Designing a minibinder against an Actinoplanes CheY-like protein

An arginine reaches out from a helix of the target, a CheY-like chemotaxis protein from Actinoplanes, and hydrogen-bonds to the backbone of a loop in a 73-residue minibinder.

Target sequence: MRVTTSASTETGSSHCEAPASGDGSTVLVVEDEQALARVVTRILATGGYHVRAAGGGPEALRLYAEYGCDLLLTDVIMPEMSGPRLAALLHEQNPELPVVYMSGYSNGLLDKTHVLDEGITFVEKPFTAYELLQKVAAALGADSGSRR

Starting binder sequence: SLEALRRRALERARELAPDVEDAYYNEDGFEFEDDDDFEIEAVLQLEDENGRPAYGVIMRRGDRRRLFIFRKQ

Folding the sequences together gives this model.
């Protein structure tokens, strides 16, 4: 006798607002300092994201072309190709791609209000792992166009 | 000097996590295995004595917090 049970767990909370819930979303991390790239990768992986890392713009473009990503997390200042330049190139292919910038304290002259009005988010150093994960989750949520 | 950087880094780190025990500067770079049993809690932007970028990483293993410092390569 075979009993087909279609009942999933009915008592589970389906929409608990868990911070930094990475449902397998892919983050493309672009950071020219390899040790820092590994640190950021570890934070995101712990948060449940799938991570691909690039040491600069050209590698990031190649990885995006081959695999895509759900969010770009890039340093602002990098040798050869800046984070904003990289983001502009990716937006030519996918204008909806969420971008989060990692900025240093020396970039405090950036116009954060203008960036926020464009739906672009900054994470300023120093940051906690929790702050990074919150910023990534928020950027993904804004792109998904959750309810109004 | 390295000692001055280490002291400043600890002061900055302890603003975020007062129980950070000590700071380690790794001249060969900062490396860890992917399966190491630790949690990264914060990343600090620092400057060395020459104004060049340096970084601090607050790591927790069990009940102990430590700071690792490395220069931008």
């Amino acid at each position: 006798m075979r009993v087909t049970t279609s009942a999933s767990t009915e008592t589970g909370s389906s929409h608990c607002e868990a911070p930094a819930s990475g449902d397998g979303s892919t983050v493309l991390v672009v950071e020219d300092e390899q040790a820092l790239a590994r640190v950021v990768t570890r934070i995101l992986a712990t948060g449940g994201y799938h991570v691909r890392a690039a040491g600069g713009g050209p590698e990031a473009l190649r990885l995006y072309a081959e695999y895509g990503c759900d969010l770009l997390l890039t340093d602002v200042i990098m040798p050869e190709m800046s984070g904003p330049r990289l983001a502009a190139l990716l937006h030519e292919q996918n204008p909806e791609l969420p971008v989060v910038y990692m900025s240093g304290y020396s970039n405090g002259l950036l116009d954060k209000t203008h960036v926020l009005d464009e739906g672009i988010t900054f994470v300023e150093k120093p940051f906690t792992a929790y702050e990074l994960l919150q910023k990534v989750a928020a950027a993904l949520g804004a792109d998904s166009g959750s309810r109004r | 000097s390295l000692e001055a950087l280490r002291r400043r880094a600890l002061e900055r780190a302890r603003e975020l996590a007062p129980d950070v025990e000590d700071a380690y500067y790794n001249e060969d770079g900062f490396e860890f295995e992917d399966d190491d049993d630790f949690e990264i809690e914060a990343v600090l932007q620092l400057e060395d004595e020459n104004g060049r970028p340096a970084y601090g990483v607050i790591m927790r293993r069990g009940d102990r917090r430590r700071l690792f410092i490395f220069r931008k390569q």

That arginine is target R42. The site also includes R38, the nonpolar helix residues A35, L36, V39 and I43, the acidic pair D32 and E33, a loop bearing G104 and Y105, and the stretch from K125 to A129. All structures and binding outcomes here are computational estimates, and none has been measured. Each mutant is made from, and compared with, the best design so far, called the template.

1. Problem: How would P53→I change the binder's engagement with the target? Solution: It strengthens predicted engagement. Neither proline nor isoleucine at this position in strand 3 keeps a contact with the target, although binder L16 now rests against target P126. Isoleucine generally suits a strand better than proline, so the benefit may come indirectly through the fold. This mutant becomes the template.

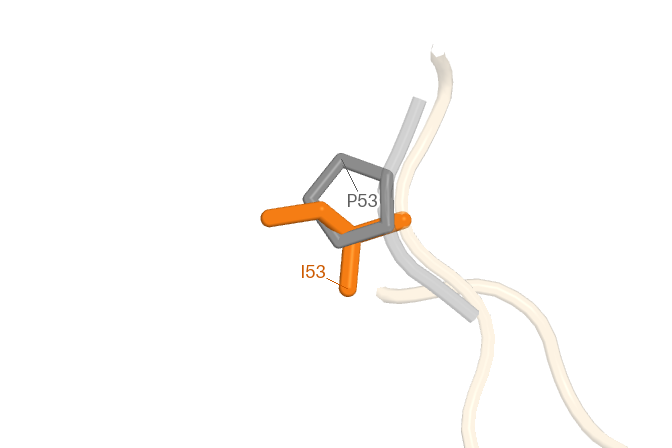
P53→I is shown with the old side chain gray and the new one orange; target residues, blue in the close-ups, are too distant to appear here. These views use one predicted model apiece and draw its polar contacts as dashes; some don't hold up in repeat predictions, and the text doesn't count them.

2. Problem: Does F70→V + K72→S compromise recognition of the target? Solution: Yes, predicted recognition suffers badly. In strand 4, binder F70 lies against target E33 and A35, whereas valine reaches only A35. Serine in the following loop cannot replace the salt bridge from K72 to target D32, and binder Q73 loses its backbone hydrogen bond to target E33. Both shorter side chains may loosen this end of the interface.

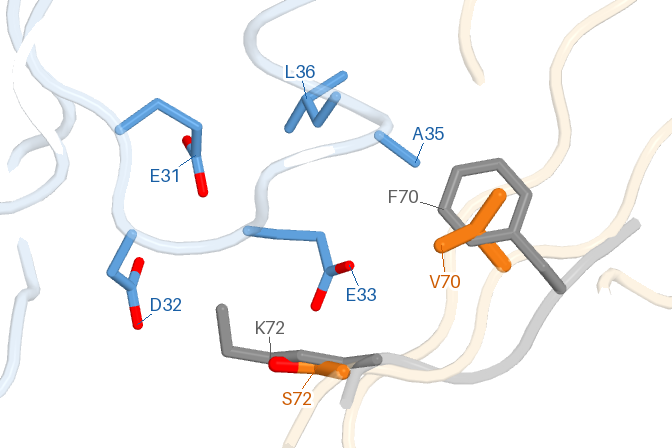
F70→V + K72→S is shown with target E31, D32, E33, A35 and L36.

3. Problem: What consequence does D34→R + D36→N have for binding? Solution: Predicted binding becomes weaker. Binder D34 forms a salt bridge with target R38, and both loop aspartates offer their backbone to target R42. The new arginine has no lasting contact, the asparagine only grazes R42, and neighboring backbone hydrogen bonds disappear. A less acidic loop is probably a poorer partner for these arginines.

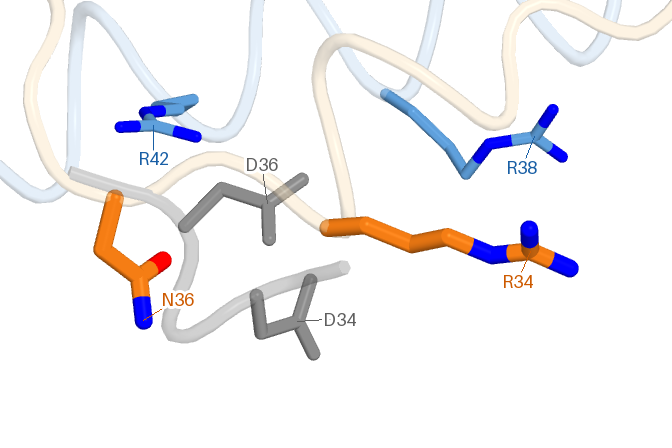
D34→R + D36→N is shown with target R38 and R42.

4. Problem: Can I order I40→V without worrying about losing binding? Solution: No, binding is predicted to drop. Binder I40, in strand 2, nestles against target V39, R42 and I43. Valine, one carbon smaller, no longer reaches R42, and the binder's nearby loop loses backbone hydrogen bonds to target R38 and R42. That extra carbon may help hold R42 where the loop can meet it.

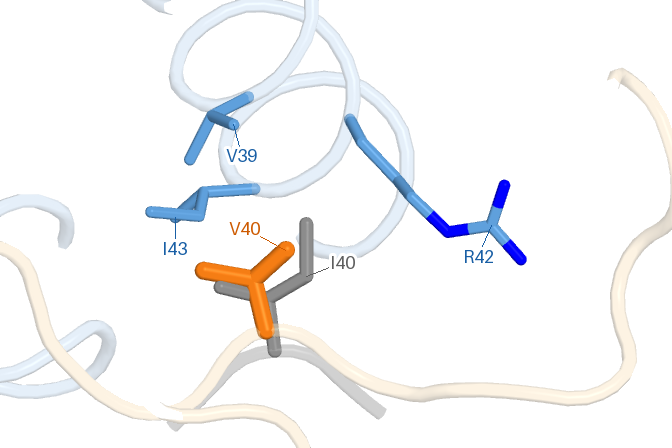
I40→V is shown with target V39, R42 and I43.

5. Problem: Would the D36→L + Y55→K mutant bind more weakly than the template, or more strongly? Solution: Much more weakly, by prediction, with no reliable placement on the target. In the template, the backbone of binder D36 bonds to target R42, while Y55 in strand 3 covers target E33 and L36. Losing either the loop's charge or the aromatic cover could be responsible.

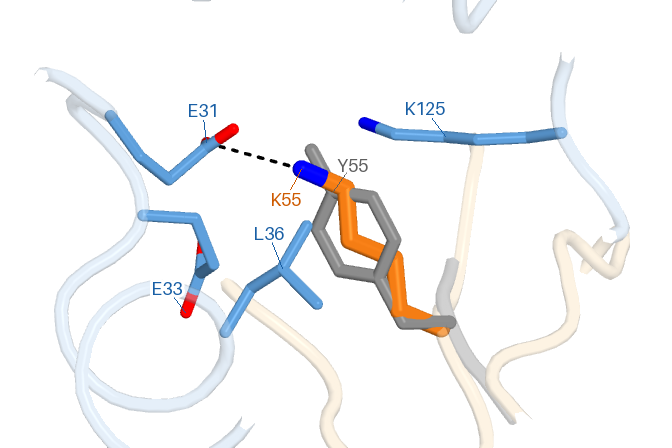
Y55→K is shown with target E31, E33, L36 and K125.

6. Problem: Is binding preserved, improved, or reduced following D37→Y + L44→K? Solution: Predicted binding is sharply reduced, and the bound arrangement becomes uncertain. Binder D37 is a loop residue with no consistent target contact, while L44 in strand 2 leans on target P126. Lysine plausibly suits that nonpolar ring poorly, though the tyrosine could also disturb the loop.

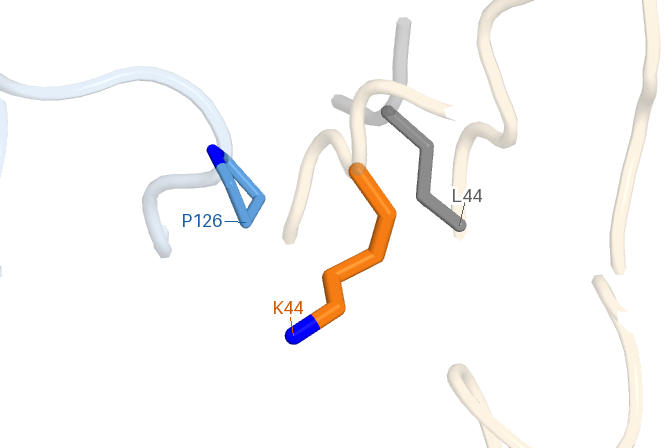
L44→K is shown with target P126.

7. Problem: How would A42→P + L44→F change engagement? Solution: It greatly weakens modelled engagement, leaving no trustworthy binding position. Binder A42 skims target F127, T128 and A129, and L44 meets target P126. On either side of A42, binder residues 41 and 43 pair backbone to backbone with target A129 and F127. Proline lacks an amide hydrogen and could distort this strand, although the phenylalanine may share the blame.

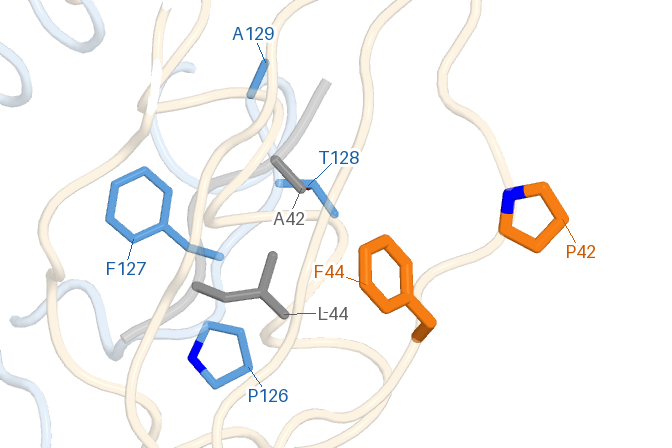
A42→P + L44→F, laid onto the earlier design's pose, is shown with target P126, F127, T128 and A129.

8. Problem: Does E41→L + Q45→E compromise recognition? Solution: No, predicted recognition improves. Both positions lie in strand 2, where leucine keeps the backbone hydrogen bond of E41 to target A129. Glutamate at 45 turns a hydrogen bond with target K125 into a salt bridge. That charge pairing is a plausible explanation, but the leucine may contribute too. Both mutations enter the template.

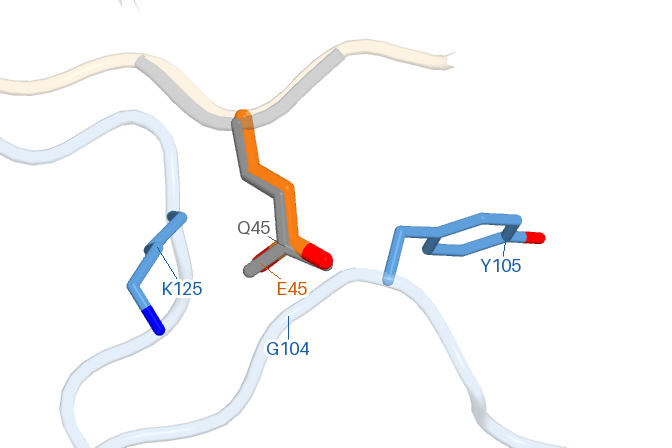
Q45→E is shown with target G104, Y105 and K125.

9. Problem: What does L44→I + E45→Q do to binding? Solution: Computed binding becomes weaker. Isoleucine still touches target P126, as leucine does, while glutamine trades the salt bridge with target K125 back for a hydrogen bond. This fits a preference for negative charge at binder position 45, without excluding a cost from the different branching at 44.

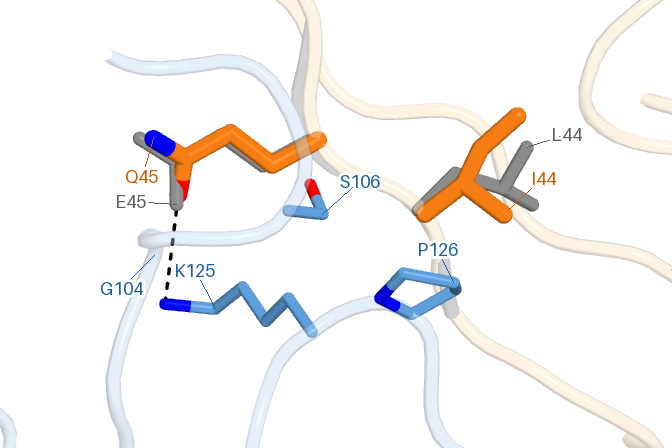
L44→I + E45→Q is shown with target G104, S106, K125 and P126, the old binder laid onto the new pose.

10. Problem: Can I order F32→M + I40→M and expect to keep binding? Solution: No, predicted binding drops steeply. Binder F32 spreads from its loop across target R38, V39 and R42 and makes a backbone hydrogen bond to R38; methionine retains only V39. M40 keeps the partners of I40, but binder F38 stops leaning on R42. Loss of the broad ring at 32 is the more visible change, though either methionine could fit poorly.

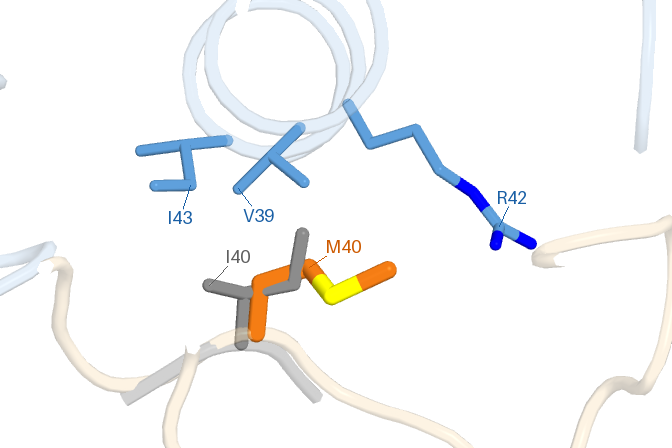
I40→M is shown with target V39, R42 and I43, the old binder laid onto the new pose.

11. Problem: Would the L44→F mutant bind more weakly than the template, or more strongly? Solution: More weakly, according to the prediction. Phenylalanine keeps leucine's contact with target P126, binder R12 joins it there, and binder E45 gains hydrogen bonds to the backbone of target Y105 and S106. These contacts do not explain the decline; leucine may simply fit better.

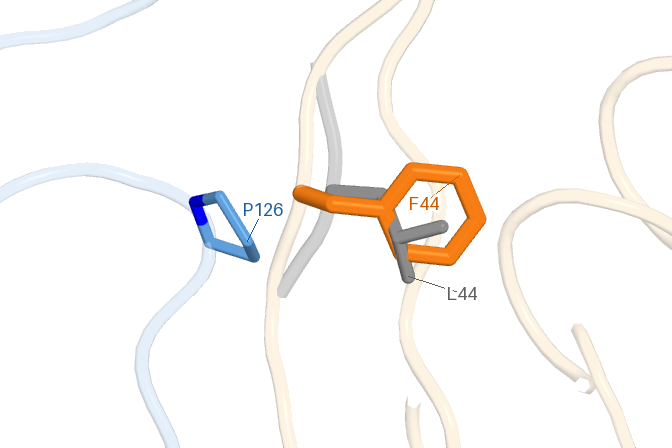
L44→F is shown with target P126, the old binder laid onto the new pose.

12. Problem: Is binding preserved, improved, or reduced following F38→Y + A42→P? Solution: It is greatly reduced in the prediction, which yields no dependable complex. In the template, binder F38 holds target R42 through both packing and its loop backbone, and A42 sits against target T128. Proline at 42 again accompanies an uncertain placement, which suggests a disrupted strand, although its effect is not separated from the tyrosine's.

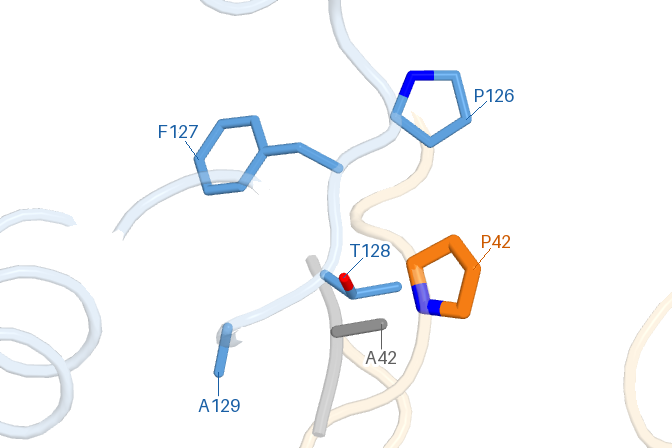
A42→P is shown with target P126, F127, T128 and A129.

13. Problem: How would F38→E + K72→M change engagement? Solution: It weakens predicted engagement severely. Glutamate at 38 keeps the backbone hydrogen bond to target R42 but loses the ring's packing. Methionine at 72 gives up the salt bridge to target D32, and the bridge from binder D34 to target R38 also goes. An added acid near the arginines apparently cannot make up for these losses.

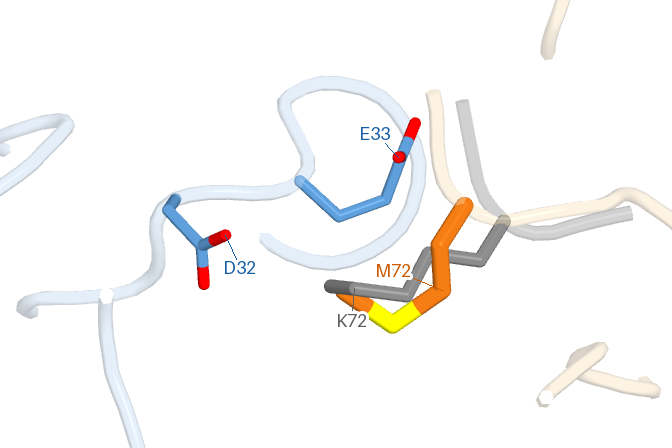
K72→M is shown with target D32 and E33.

14. Problem: Does E45→S + Q73→R compromise recognition? Solution: Yes, modelled recognition is compromised. Serine touches target K125 and bonds to the backbone of target Y105, but cannot form glutamate's salt bridge. The terminal arginine keeps the backbone hydrogen bond to target E33 and adds a bond to the backbone of target D32. Binder D34 also loses its bridge to target R38, so lost charge pairs may outweigh new hydrogen bonds.

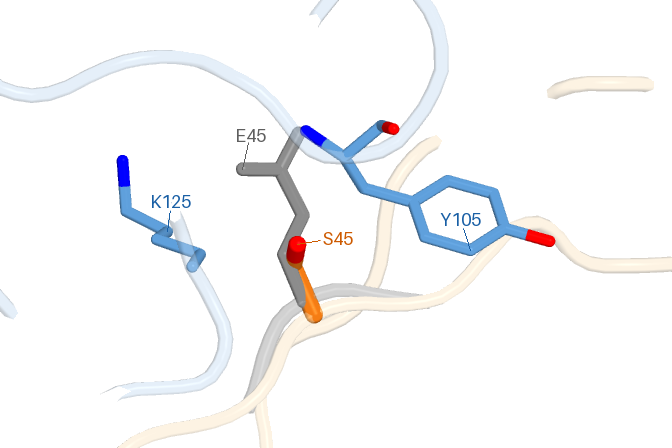
E45→S is shown with target Y105 and K125, the old binder laid onto the new pose.

15. Problem: What consequence does I40→V + A42→Y have for binding? Solution: Predicted binding becomes much weaker. Valine again falls short of target R42, while tyrosine takes over alanine's contact with target T128. New contacts from binder E45 to target Y105 and binder F70 to target L36 do not compensate. Valine alone costs less on an earlier template, so the bulky tyrosine may add a penalty.

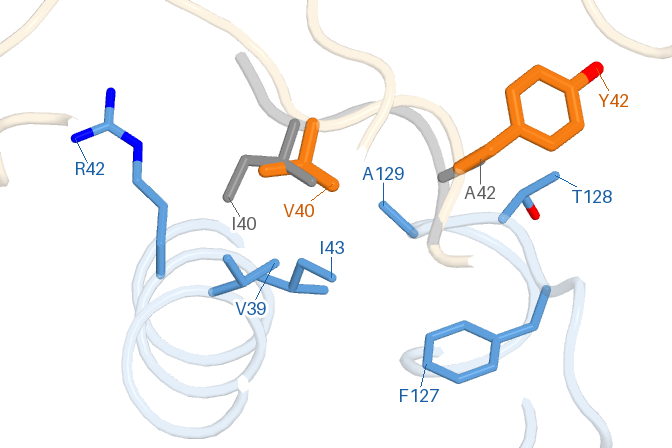
I40→V + A42→Y is shown with target V39, R42, I43, F127, T128 and A129.

16. Problem: Can I order A17→M + N26→Y without worrying about losing binding? Solution: Yes, binding is expected to improve. Neither original residue holds a target contact. Methionine, in a loop, just brushes target T128, and tyrosine in strand 1 finds no regular partner on the target. Elsewhere, binder L16 settles against T128 and E47 against target Y105, while binder F32 slips off target R42. The gain may be indirect and cannot be assigned to either mutation. Both enter the template.

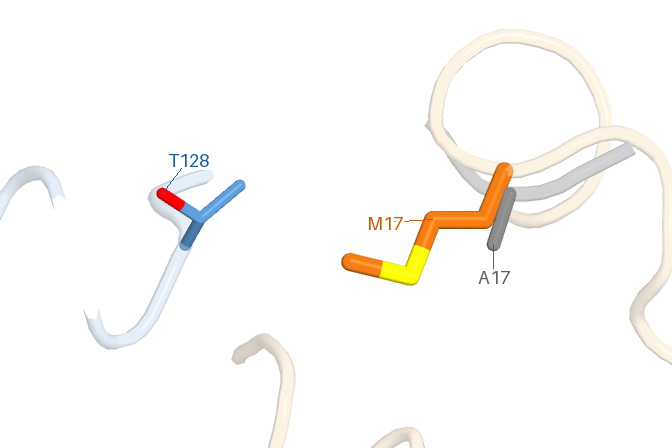
A17→M is shown with target T128.

17. Problem: Would the E33→Y + Y55→F mutant bind more weakly than the template, or more strongly? Solution: Probably neither; the predictions are roughly equal. At binder loop position 33, glancing contact with target R38 and R42 gives way to a backbone hydrogen bond to R42. Phenylalanine at 55 covers target E33 and L36 as tyrosine does, suggesting that the hydroxyl is dispensable. The template stays unchanged.

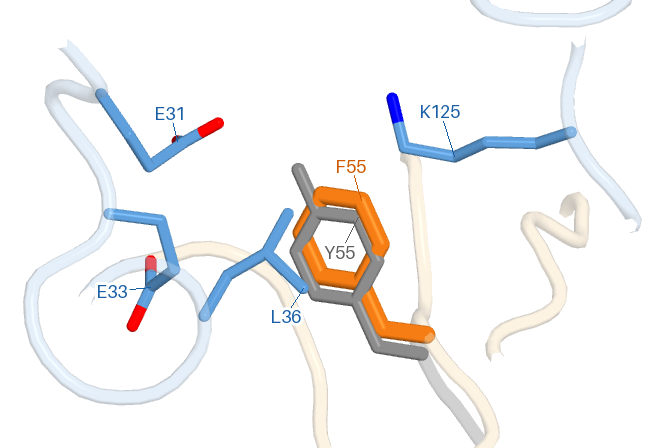
Y55→F is shown with target E31, E33, L36 and K125.

18. Problem: Is binding preserved, improved, or reduced following A42→M? Solution: Predicted binding is preserved. Alanine only skims target F127, T128 and A129, whereas methionine lies against T128. Binder L16 shifts from T128 to target P126, and binder V43 loses target L36. A flexible side chain seems to fit here without net benefit, and the mutation is not carried forward.

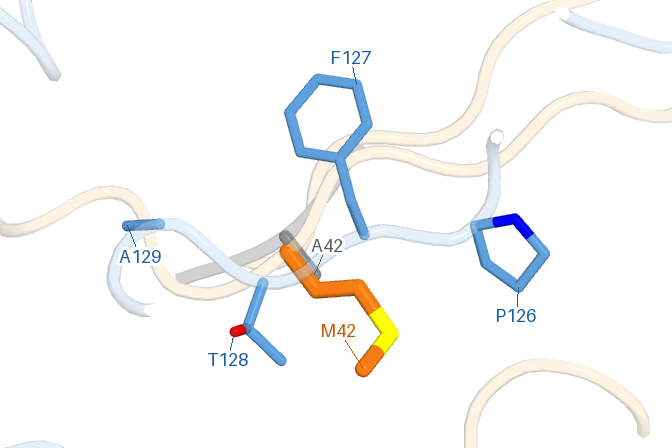
A42→M is shown with target P126, F127, T128 and A129.

19. Problem: How would E45→R + E47→R change engagement? Solution: It greatly weakens computed engagement. In strand 2, binder E45 forms the salt bridge to target K125, and both glutamates touch and hydrogen-bond to target Y105. Arginine at 45 scarcely reaches target G104 and Y105, and arginine at 47 has no stable contact. Repulsion from K125 is a likely contributor.

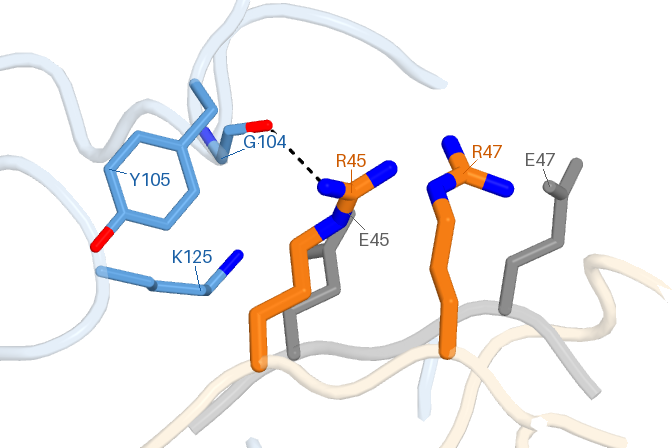
E45→R + E47→R is shown with target G104, Y105 and K125.

The best design overall is mutant 16, which carries A17→M + N26→Y + E41→L + Q45→E + P53→I. Its predicted binding is far better than that of the starting binder, and its interface is modelled with confidence.

Final binder sequence: SLEALRRRALERARELMPDVEDAYYYEDGFEFEDDDDFEILAVLELEDENGRIAYGVIMRRGDRRRLFIFRKQ

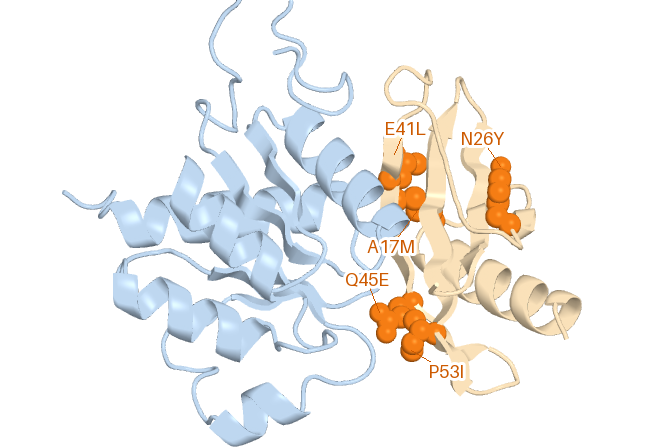
The whole final complex is shown with the target pale blue, the binder pale orange and the side chains that differ from the start as orange spheres.

The predictions favor a binder whose strand 2 pairs with the backbone of target A129 and F127 through positions 41 and 43. Along that strand they favor isoleucine at 40 against target V39, R42 and I43, alanine or methionine at 42, leucine at 44 against target P126, and glutamates at 45 and 47 toward target K125 and Y105.

Around target R38, V39 and R42, they favor an acidic, aromatic binder loop containing F32, D34, D36 and F38, with its backbone available to the arginines. Near the target's acidic pair and the adjoining helix, they favor aromatic rings at binder positions 55 and 70 and a lysine at 72 for target D32. Binder I53 and the pair M17 and Y26 appear to help with little direct contact.

The predictions argue against valine at 40 and phenylalanine at 44. With less certainty, because the evidence comes from paired mutations, they also argue against proline or tyrosine at 42, removing the interface's aromatic rings, and neutralizing or reversing the charges that face target D32, R38 and K125.